The target is a bacterial effector-binding domain-containing protein, or one domain of it: MRISEPRIVERPAQPYVAITASVPMTRMAATLPPLNGEVFGWLEARDIAPAGAPLWKYNVIDMDGDLEIEVGVPVAERVAGDDRVRSGVLPAGRYATLRHAGHPDELVDATGALLSWADGEGLRWDVADSPAGERWAARVEFYLTDPDEEPDLNRWETDLVFKLAD

The starting binder is a nanobody, numbered sequentially along its chain: EVQLVESGGGLVQPGGSLRLSCAASGFKISHYYMSWVRQAPGKGLEWIGRIDYLGNTRYNPSLQSLVTISRDNSKNTLYLQMNSLRAEDTATYYCARRDYGKREYQYWGQGTTVTVSS

Folding the sequences together gives this model.
Amino acid sequence: MRISEPRIVERPAQPYVAITASVPMTRMAATLPPLNGEVFGWLEARDIAPAGAPLWKYNVIDMDGDLEIEVGVPVAERVAGDDRVRSGVLPAGRYATLRHAGHPDELVDATGALLSWADGEGLRWDVADSPAGERWAARVEFYLTDPDEEPDLNRWETDLVFKLAD
Amino acid sequence: EVQLVESGGGLVQPGGSLRLSCAASGFKISHYYMSWVRQAPGKGLEWIGRIDYLGNTRYNPSLQSLVTISRDNSKNTLYLQMNSLRAEDTATYYCARRDYGKREYQYWGQGTTVTVSS
């Protein structure tokens, strides 16, 4: 597993469009990847340029239940959504970031590394407890590698981009 | 109607440089993966590289020091810059379009021929 040195990055607000899924962790690999293509197709049908890599935004985390995850694509300007593909904005502010290179099964360990690094630095996440689980303002994985260009999952790259408390 | 038209081929001396163009119509090149591919006489297709919808490039490792892919979105035109040309670079050069989530290139140009000779 290869990971970059974690760092803090100031980011502007980032519009995106996404489909929201509620799934247990064990169903993510079967359920979420087809949604990436669906969102790109939705943009193509509307002649809207994608502005970044596909993203998975973890809105609610409950390791014993369902996770609420947005599967989406950044866009340059906010667009109107519909009943299935909704408009959203990643909040401006400080983010703790890390690039992982390797198999996506390693992302749990890469996430643990970023979380541990931030704790050792005395940083606070933009997260709150709720009855449904931890509610994150922006806990994002950007999938930089197109599966159709790189079938060897050990060569994939993913950015972890987690919003810090202001 | 999707169309891709390559131009800028011709005869060039060894060690020379050449820039090829691919004019696209019927779609915006900035929304897709755009690639250059070549075919030398009597040989199969050789992938040169691509530019993705973000403007990021990826190249065949054997060619990456010799070629540069760029685009001008306002002219809806893809470019291939080739430097230090050799006789083995003699080929027909094609541009092609791929969508996210698809493995194959569905749209190809007719090609432009580059001949590297003294």
């Amino acid at each position: 597993m290869r990971i970059s040195e974690p760092r803090i990055v100031e980011r502007p607000a980032q519009p995106y469009v996404a489909i929201t899924a509620s799934v247990p962790m064990t169903r993510m690999a079967a359920t979420l990847p087809p949604l990436n293509g669906e969102v790109f197709g939705w943009l193509e049908a509307r002649d809207i340029a994608p502005a970044g890599a596909p993203l998975w935004k973890y809105n609610v985390i409950d390791m014993d239940g369902d996770l609420e995850i947005e599967v989406g694509v950044p866009v340059a300007e906010r667009v109107a959504g519909d009943d299935r593909v909704r408009s959203g904005v990643l909040p401006a502010g400080r983010y703790a970031t890390l690039r992982h290179a390797g198999h996506p099964d390693e992302l749990v360990d890469a996430t643990g590394a970023l979380l541990s690094w931030a704790d050792g630095e005395g940083l606070r996440w933009d997260v709150a407890d709720s009855p449904a689980g931890e509610r994150w303002a922006a806990r994002v994985e950007f999938y930089l590698t197109d599966p159709d260009e790189e079938p060897d999952l050990n060569r994939w790259e993913t950015d972890l981009v987690f919003k810090l408390a202001d | 109607e999707v169309q891709l038209v390559e131009s800028g081929g011709g005869l060039v001396q060894p060690g020379g440089s050449l820039r090829l163009s691919c004019a696209a119509s019927g779609f915006k090149i900035s929304h897709y993966y755009m690639s250059w591919v070549r075919q030398a006489p009597g040989k199969g297709l050789e992938w040169i590289g691509r530019i993705d919808y973000l403007g990021n490039t990826r190249y065949n490792p054997s060619l990456q020091s010799l070629v540069t892919i760029s685009r001008d979105n306002s002219k809806n035109t893809l470019y291939l810059q080739m430097n230090s040309l050799r006789a083995e670079d003699t080929a027909t050069y094609y541009c092609a379009r791929r969508d996210y989530g698809k493995r194959e290139y569905q749209y190809w140009g007719q090609g432009t021929t580059v001949t590297v000779s003294s």

Every structure and outcome here comes from computed predictions, not from measurement.

Problem: Should I prioritize R58S+G101D when choosing which binders to make?

Solution: No, predicted binding falls, and the starting design remains the incumbent, the best so far. Binder Arg58 forms salt bridges with target Glu149 and Glu150, which serine cannot do, while Asp101 brings negative charge near target Asp148. Either mutation could suit this acidic loop poorly.

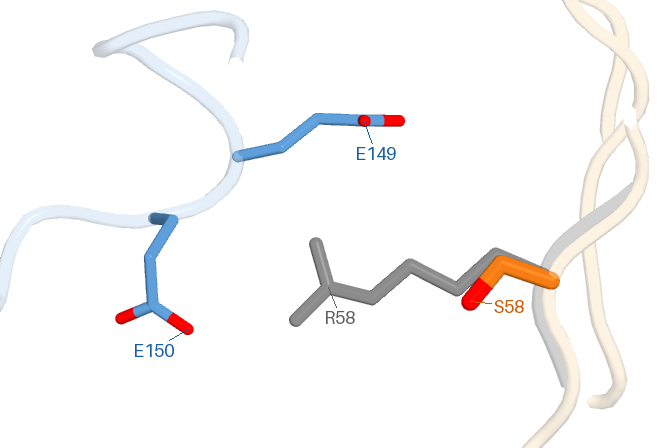
R58S beside target Glu149 and Glu150, with the old side chain gray, the new one orange and target residues blue. Throughout, dashed lines are the polar contacts of just the one model drawn; only those that persist from model to model count as bonds in the text.

Problem: I'm deciding whether to order Y53S. Does it bind better or worse than the incumbent?

Solution: Worse; modelled binding drops. Binder Tyr53, in CDR2, rests against target Phe40 and Pro50 and hydrogen-bonds to the Gly52 backbone. Serine is probably too small to cover that nonpolar surface.

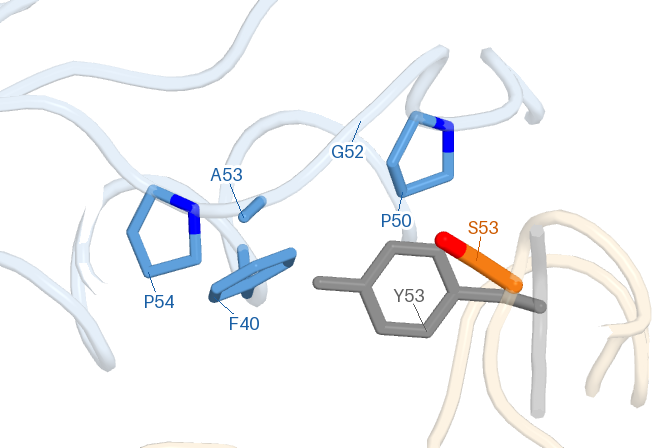
Y53S with target Phe40, Pro50 and Gly52.

Problem: Which direction does affinity move with Y33R+Y53I?

Solution: Downward, in the prediction. The binder gives up both the Tyr53 ring and Tyr33, which hydrogen-bonds to target Asp146 and lies against Glu149. Arginine might seem suited to those acids, but this candidate cannot be placed reliably on the target.

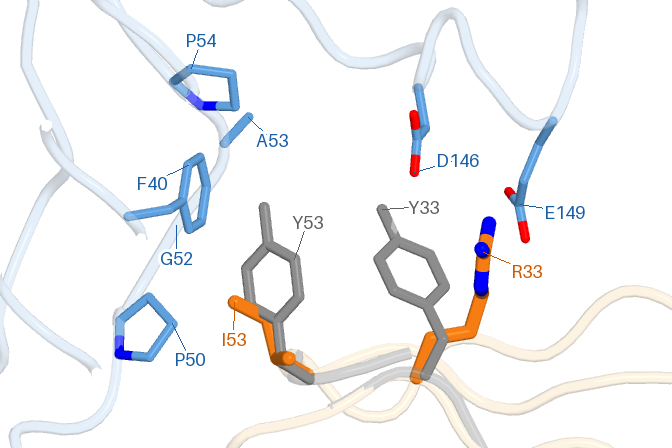
Y33R+Y53I with target Phe40, Pro50, Asp146 and Glu149.

Problem: Is Y100I+G101R a stronger or weaker binder than the incumbent?

Solution: Weaker, as computed. Binder Tyr100, in CDR3, spans target Gly37, Phe40 and Asp146, while its neighbor Gly101 only grazes target Asp148. Isoleucine may lack the ring's reach, or arginine may crowd the loop.

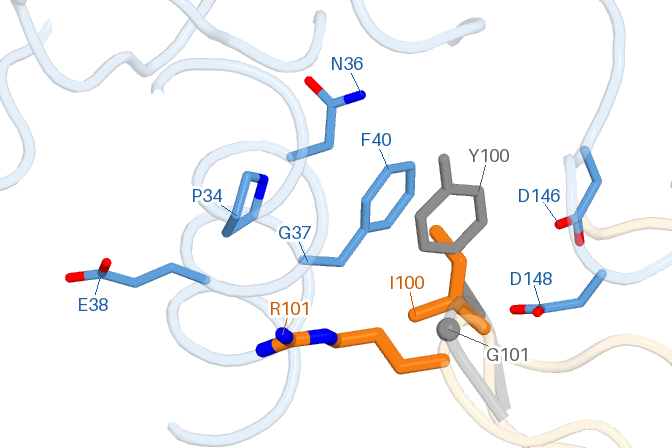
Y100I+G101R among target Gly37, Phe40, Asp146 and Asp148.

Problem: Does L54F+K102P gain or lose affinity for the target?

Solution: It loses predicted affinity. Binder Leu54 sits against target Ala51 and Gly52, where a bulkier ring may not fit. Binder Lys102 hardly reaches target Asp148, but proline removes its charge and could distort CDR3.

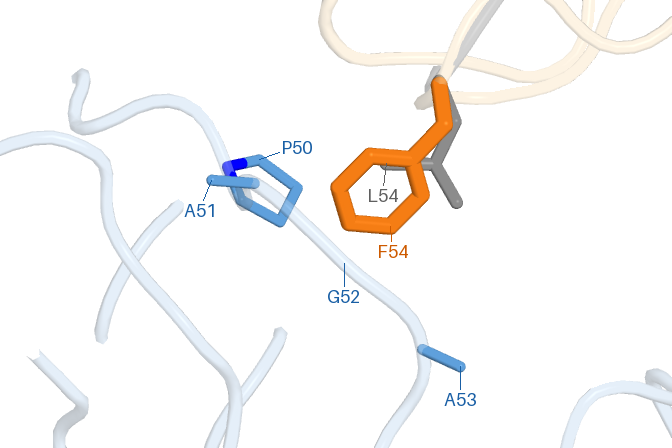
L54F beside target Ala51 and Gly52.

Problem: Does Y53Q+Y100V deserve priority?

Solution: No, binding is expected to fall. Both binder tyrosines lean on target Phe40, and replacing them with a polar amide and a short branched side chain plausibly leaves that ring poorly covered.

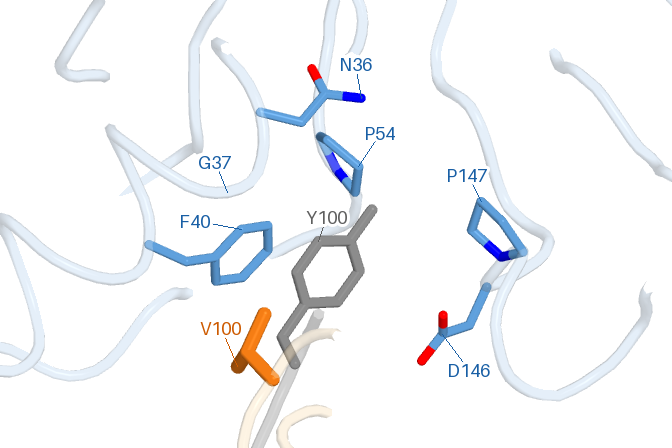
Y100V with target Gly37, Phe40 and Asp146.

Problem: If I order R50H+K102Y, will it bind better or worse than the incumbent?

Solution: Worse, by prediction. Binder Arg50 forms a salt bridge with target Glu149 that the shorter, mostly neutral histidine is unlikely to keep. K102Y also removes a positive charge near target Asp148, so the blame cannot be divided.

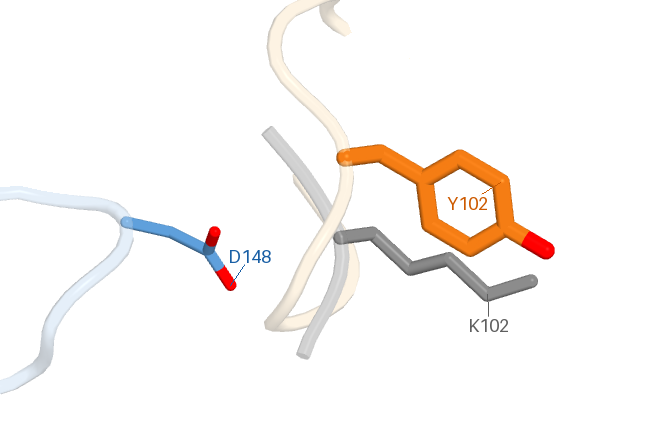
K102Y next to target Asp148.

Problem: Which way does H31K+R98Y move affinity?

Solution: Computed affinity moves downward. Binder His31 lies against target Asp47 and Ala49, and binder Arg98 pairs with target Asp146 and Glu149. Tyrosine cannot replace those salt bridges, a likely cost, though the lysine may also contribute.

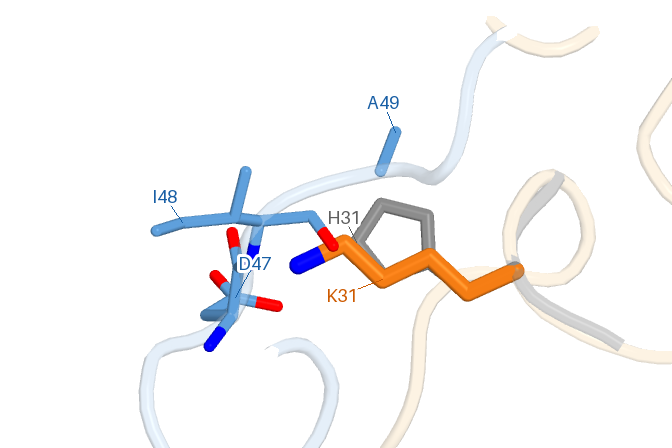
H31K beside target Asp47, Ile48 and Ala49.

Problem: Is the F27K candidate stronger or weaker than the incumbent?

Solution: It is predicted to be stronger and becomes the incumbent. Binder Phe27, in CDR1, has no consistent contact with the target, whereas Lys27 forms a salt bridge with target Glu44 and hydrogen-bonds to its backbone. Binder His31 also gains contact with target Ile48. These additions appear to outweigh the loss of hydrogen bonds from binder Tyr53 and Arg58 to the target backbone.

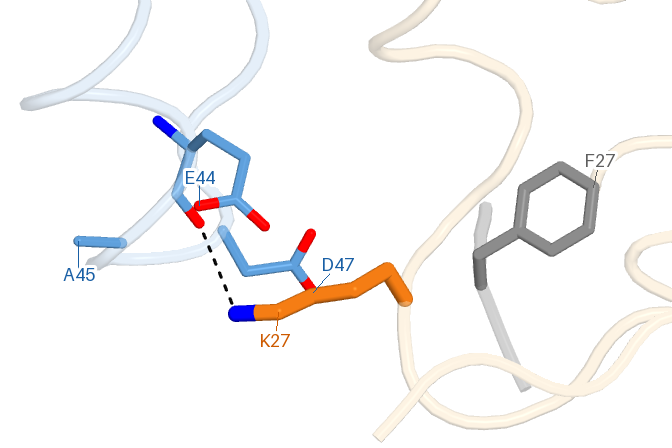
F27K with target Glu44, Ala45 and Asp47.

Problem: With Lys27 in place, does Y53Q gain or lose affinity?

Solution: It loses a great deal of predicted affinity. Binder Tyr53 now lacks its hydrogen bond but still covers target Phe40 and Pro50. That suggests the aromatic surface, which glutamine cannot supply, is what matters.

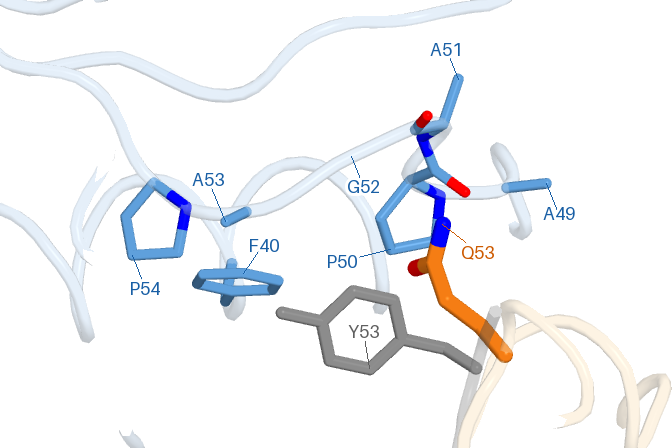
Y53Q facing target Phe40 and Pro50.

Problem: Should I put K27D+R50Y high on my list?

Solution: No, modelled binding falls sharply. The binder loses the charges that pair Lys27 with target Glu44 and Arg50 with target Glu149. The new aspartate may even repel Glu44.

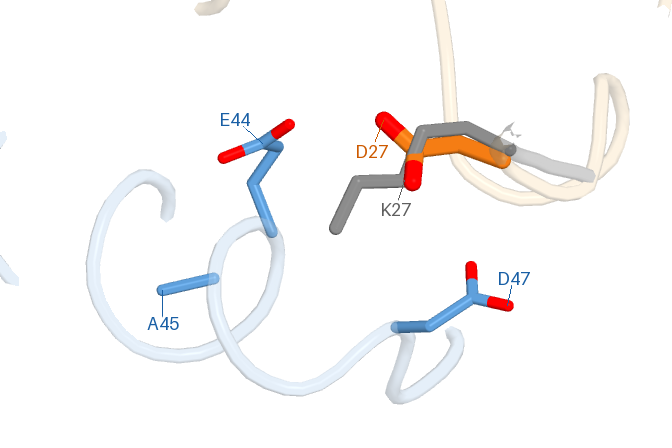
K27D near target Glu44 and Asp47.

Problem: I'm considering R98Q+Y100M. Does it bind better or worse than the incumbent?

Solution: Far worse, in the prediction. The incumbent's Arg98 forms salt bridges with target Asp146, Asp148 and Glu149, and its Tyr100 contacts target Asn36, Phe40, Pro54 and Asp146. Glutamine lacks the charge and methionine the flat ring, and either loss could matter.

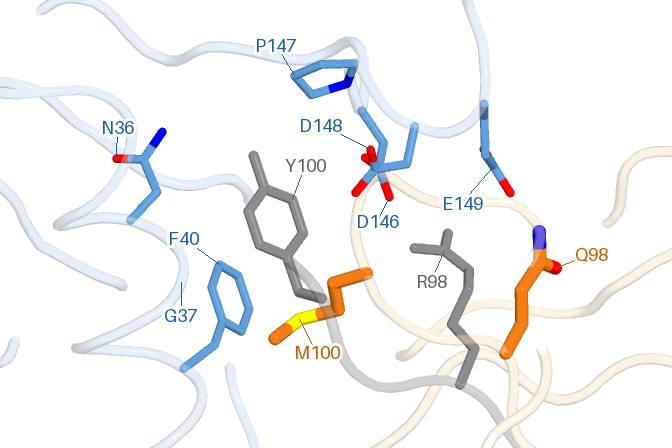
R98Q+Y100M among target Phe40, Asp146, Asp148 and Glu149.

Problem: Where does affinity go with Y33T+L54F?

Solution: Steeply downward, as computed. Threonine is probably too short to keep binder Tyr33's hydrogen bond to target Asp146. Phenylalanine again replaces the leucine facing target Ala51 and Gly52, but neither candidate carrying it isolates its effect.

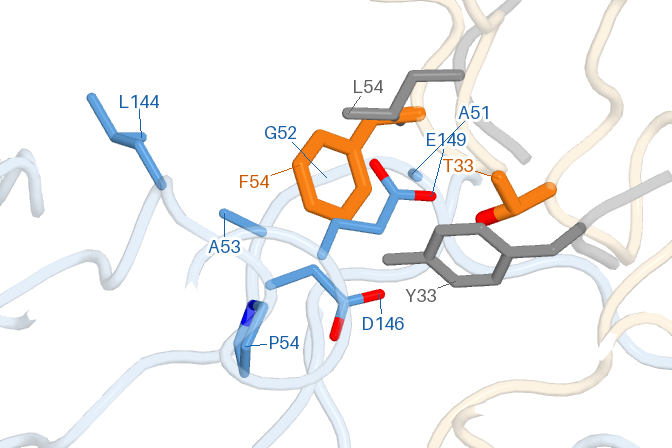
Y33T+L54F with target Ala51, Gly52, Asp146 and Glu149.

Problem: Does G101S make a stronger or weaker binder?

Solution: A much weaker one, by prediction. Binder Gly101's faint contact with target Asp148 does not explain this. Since the candidates with aspartate or arginine here also lose, CDR3 may need glycine's small size or backbone freedom.

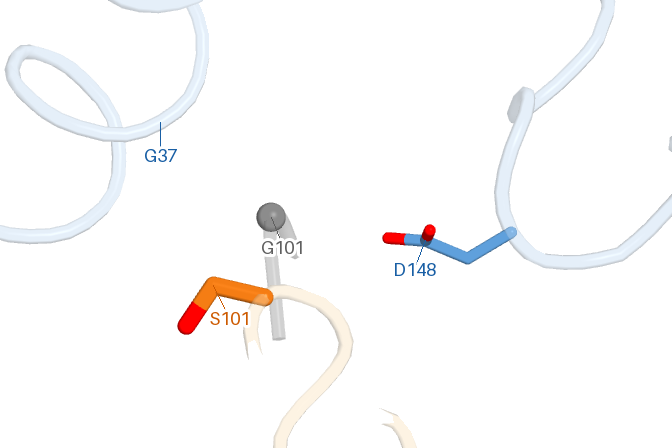
G101S with target Gly37 and Asp148.

Problem: Is affinity gained or lost with Y32F+R50S?

Solution: Modelled affinity is lost, and heavily. Binder Tyr32 rests on target Glu44, and phenylalanine keeps the ring without its hydroxyl. Serine cannot form binder Arg50's salt bridge to target Glu149, a loss shared with the earlier Arg50 replacements, though each comes with a second mutation.

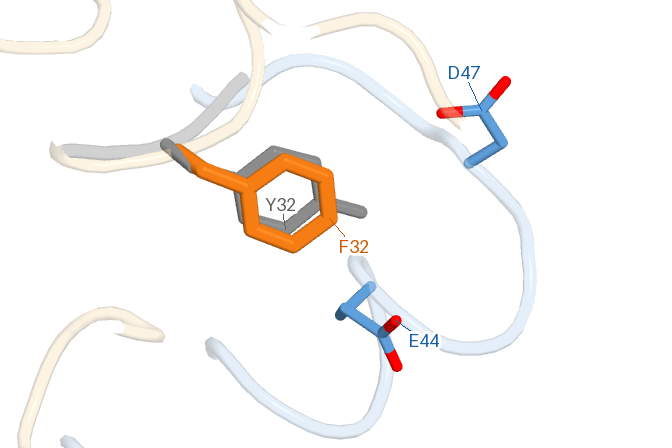
Y32F beside target Glu44 and Asp47.

Problem: Should I prioritize H31F+Y32H?

Solution: Yes, predicted binding rises greatly, and both mutations join Lys27 in the incumbent. Binder Phe31 gives up histidine's hydrogen bond to target Asp47, but still lies along Asp47, Ile48 and Ala49 and now reaches Glu44. Binder His32 keeps tyrosine's contact with target Glu44 and adds a hydrogen bond to it. Elsewhere, binder Lys27 settles against that glutamate, and binder Arg103 gains a salt bridge to target Asp148. CDR1 seems to fit more closely, although neither mutation can be credited alone.

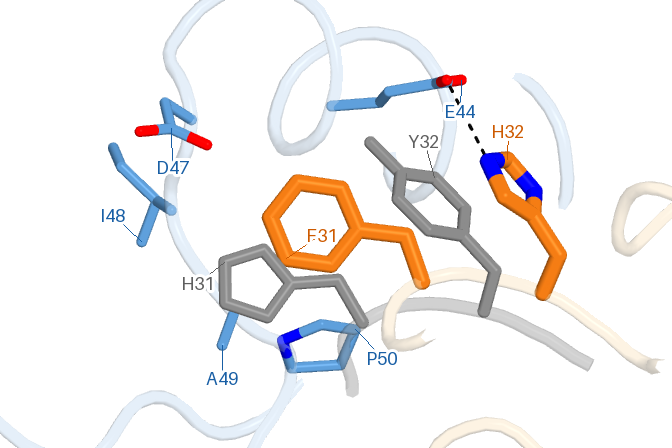
H31F+Y32H with target Glu44, Asp47, Ile48 and Ala49.

Problem: Before I order Y53F+Y100W, does it bind better or worse than the incumbent?

Solution: Far worse; expected binding drops even though both positions stay aromatic. Phenylalanine removes the hydroxyl from binder Tyr53, which faces target Phe40 and Pro50. Tryptophan may be too bulky for binder Tyr100's place among target Asn36, Phe40, Pro54 and Asp146, but no dependable bound structure emerges to settle the cause.

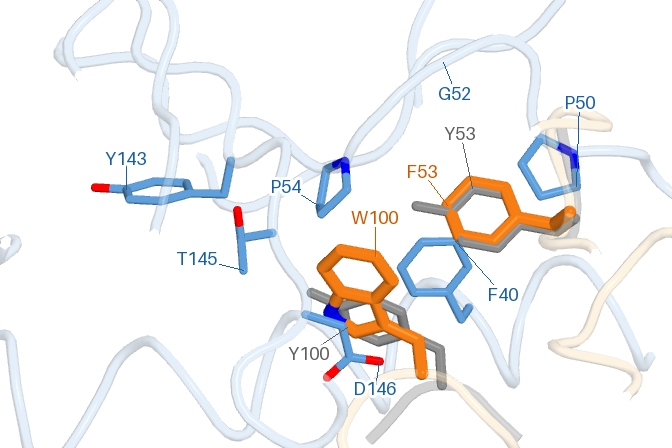
Y53F+Y100W among target Phe40, Pro50, Pro54 and Asp146.

Problem: Which direction does affinity take with Y53W+R97K?

Solution: Upward, as predicted, and both mutations are kept. Binder Trp53 covers target Phe40 and Pro50 and restores the hydrogen bond to the Gly52 backbone, while binder Lys97 preserves arginine's salt bridge with target Glu44. Binder His32 gains contact with target Phe40, and binder Arg58 rests on target Glu149 and again hydrogen-bonds to its backbone. In exchange, binder Lys27 and His32 no longer press against target Glu44. A larger ring that donates a hydrogen bond is a plausible reason for the gain, but the lysine may share in it.

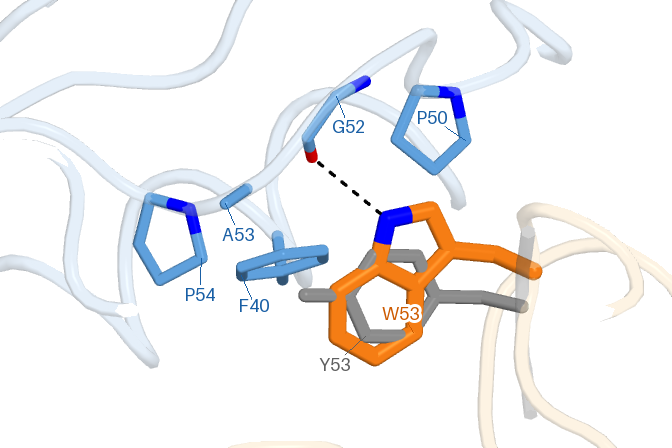
Y53W with target Phe40, Pro50 and Gly52.

The best design overall carries F27K+H31F+Y32H+Y53W+R97K and is predicted to bind far better than the start, with moderate confidence in its modelled interface: EVQLVESGGGLVQPGGSLRLSCAASGKKISFHYMSWVRQAPGKGLEWIGRIDWLGNTRYNPSLQSLVTISRDNSKNTLYLQMNSLRAEDTATYYCAKRDYGKREYQYWGQGTTVTVSS

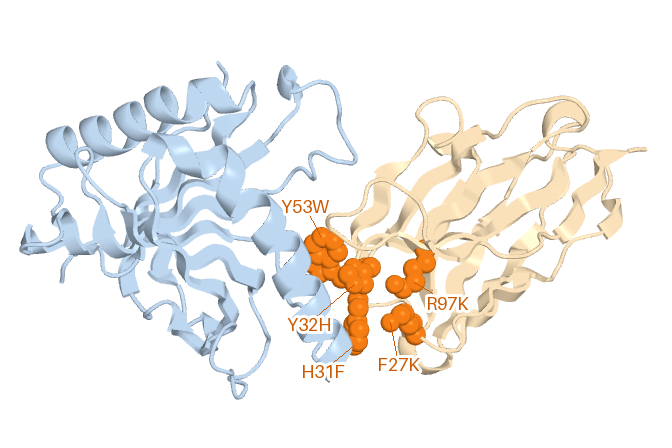
The final complex, with the target pale blue, the binder pale orange and side chains that differ from the start as orange spheres.

The predictions favor a binder that meets this target's acids with positive charges and hydrogen bond donors. Binder Arg50, Arg58, Arg98 and Tyr33 engage the loop bearing target Asp146, Glu149 and Glu150. Binder His32 and Lys97 meet target Glu44, and binder Lys28 pairs with target Asp47. Lysine is also favored at binder position 27, although it is not among the final model's contacts.

For the less polar surface, they favor binder Trp53 and Tyr100 around target Phe40, binder Phe31 along target Ile48 to Pro50, and binder Leu54 against target Ala51 and Gly52. The clearest things to avoid in the binder are serine or glutamine at position 53 and serine in place of Gly101. Paired mutations also argue, less directly, against removing the arginines that face the acidic loop, adding aspartate near target acids, or replacing binder Tyr33, Leu54 or Tyr100.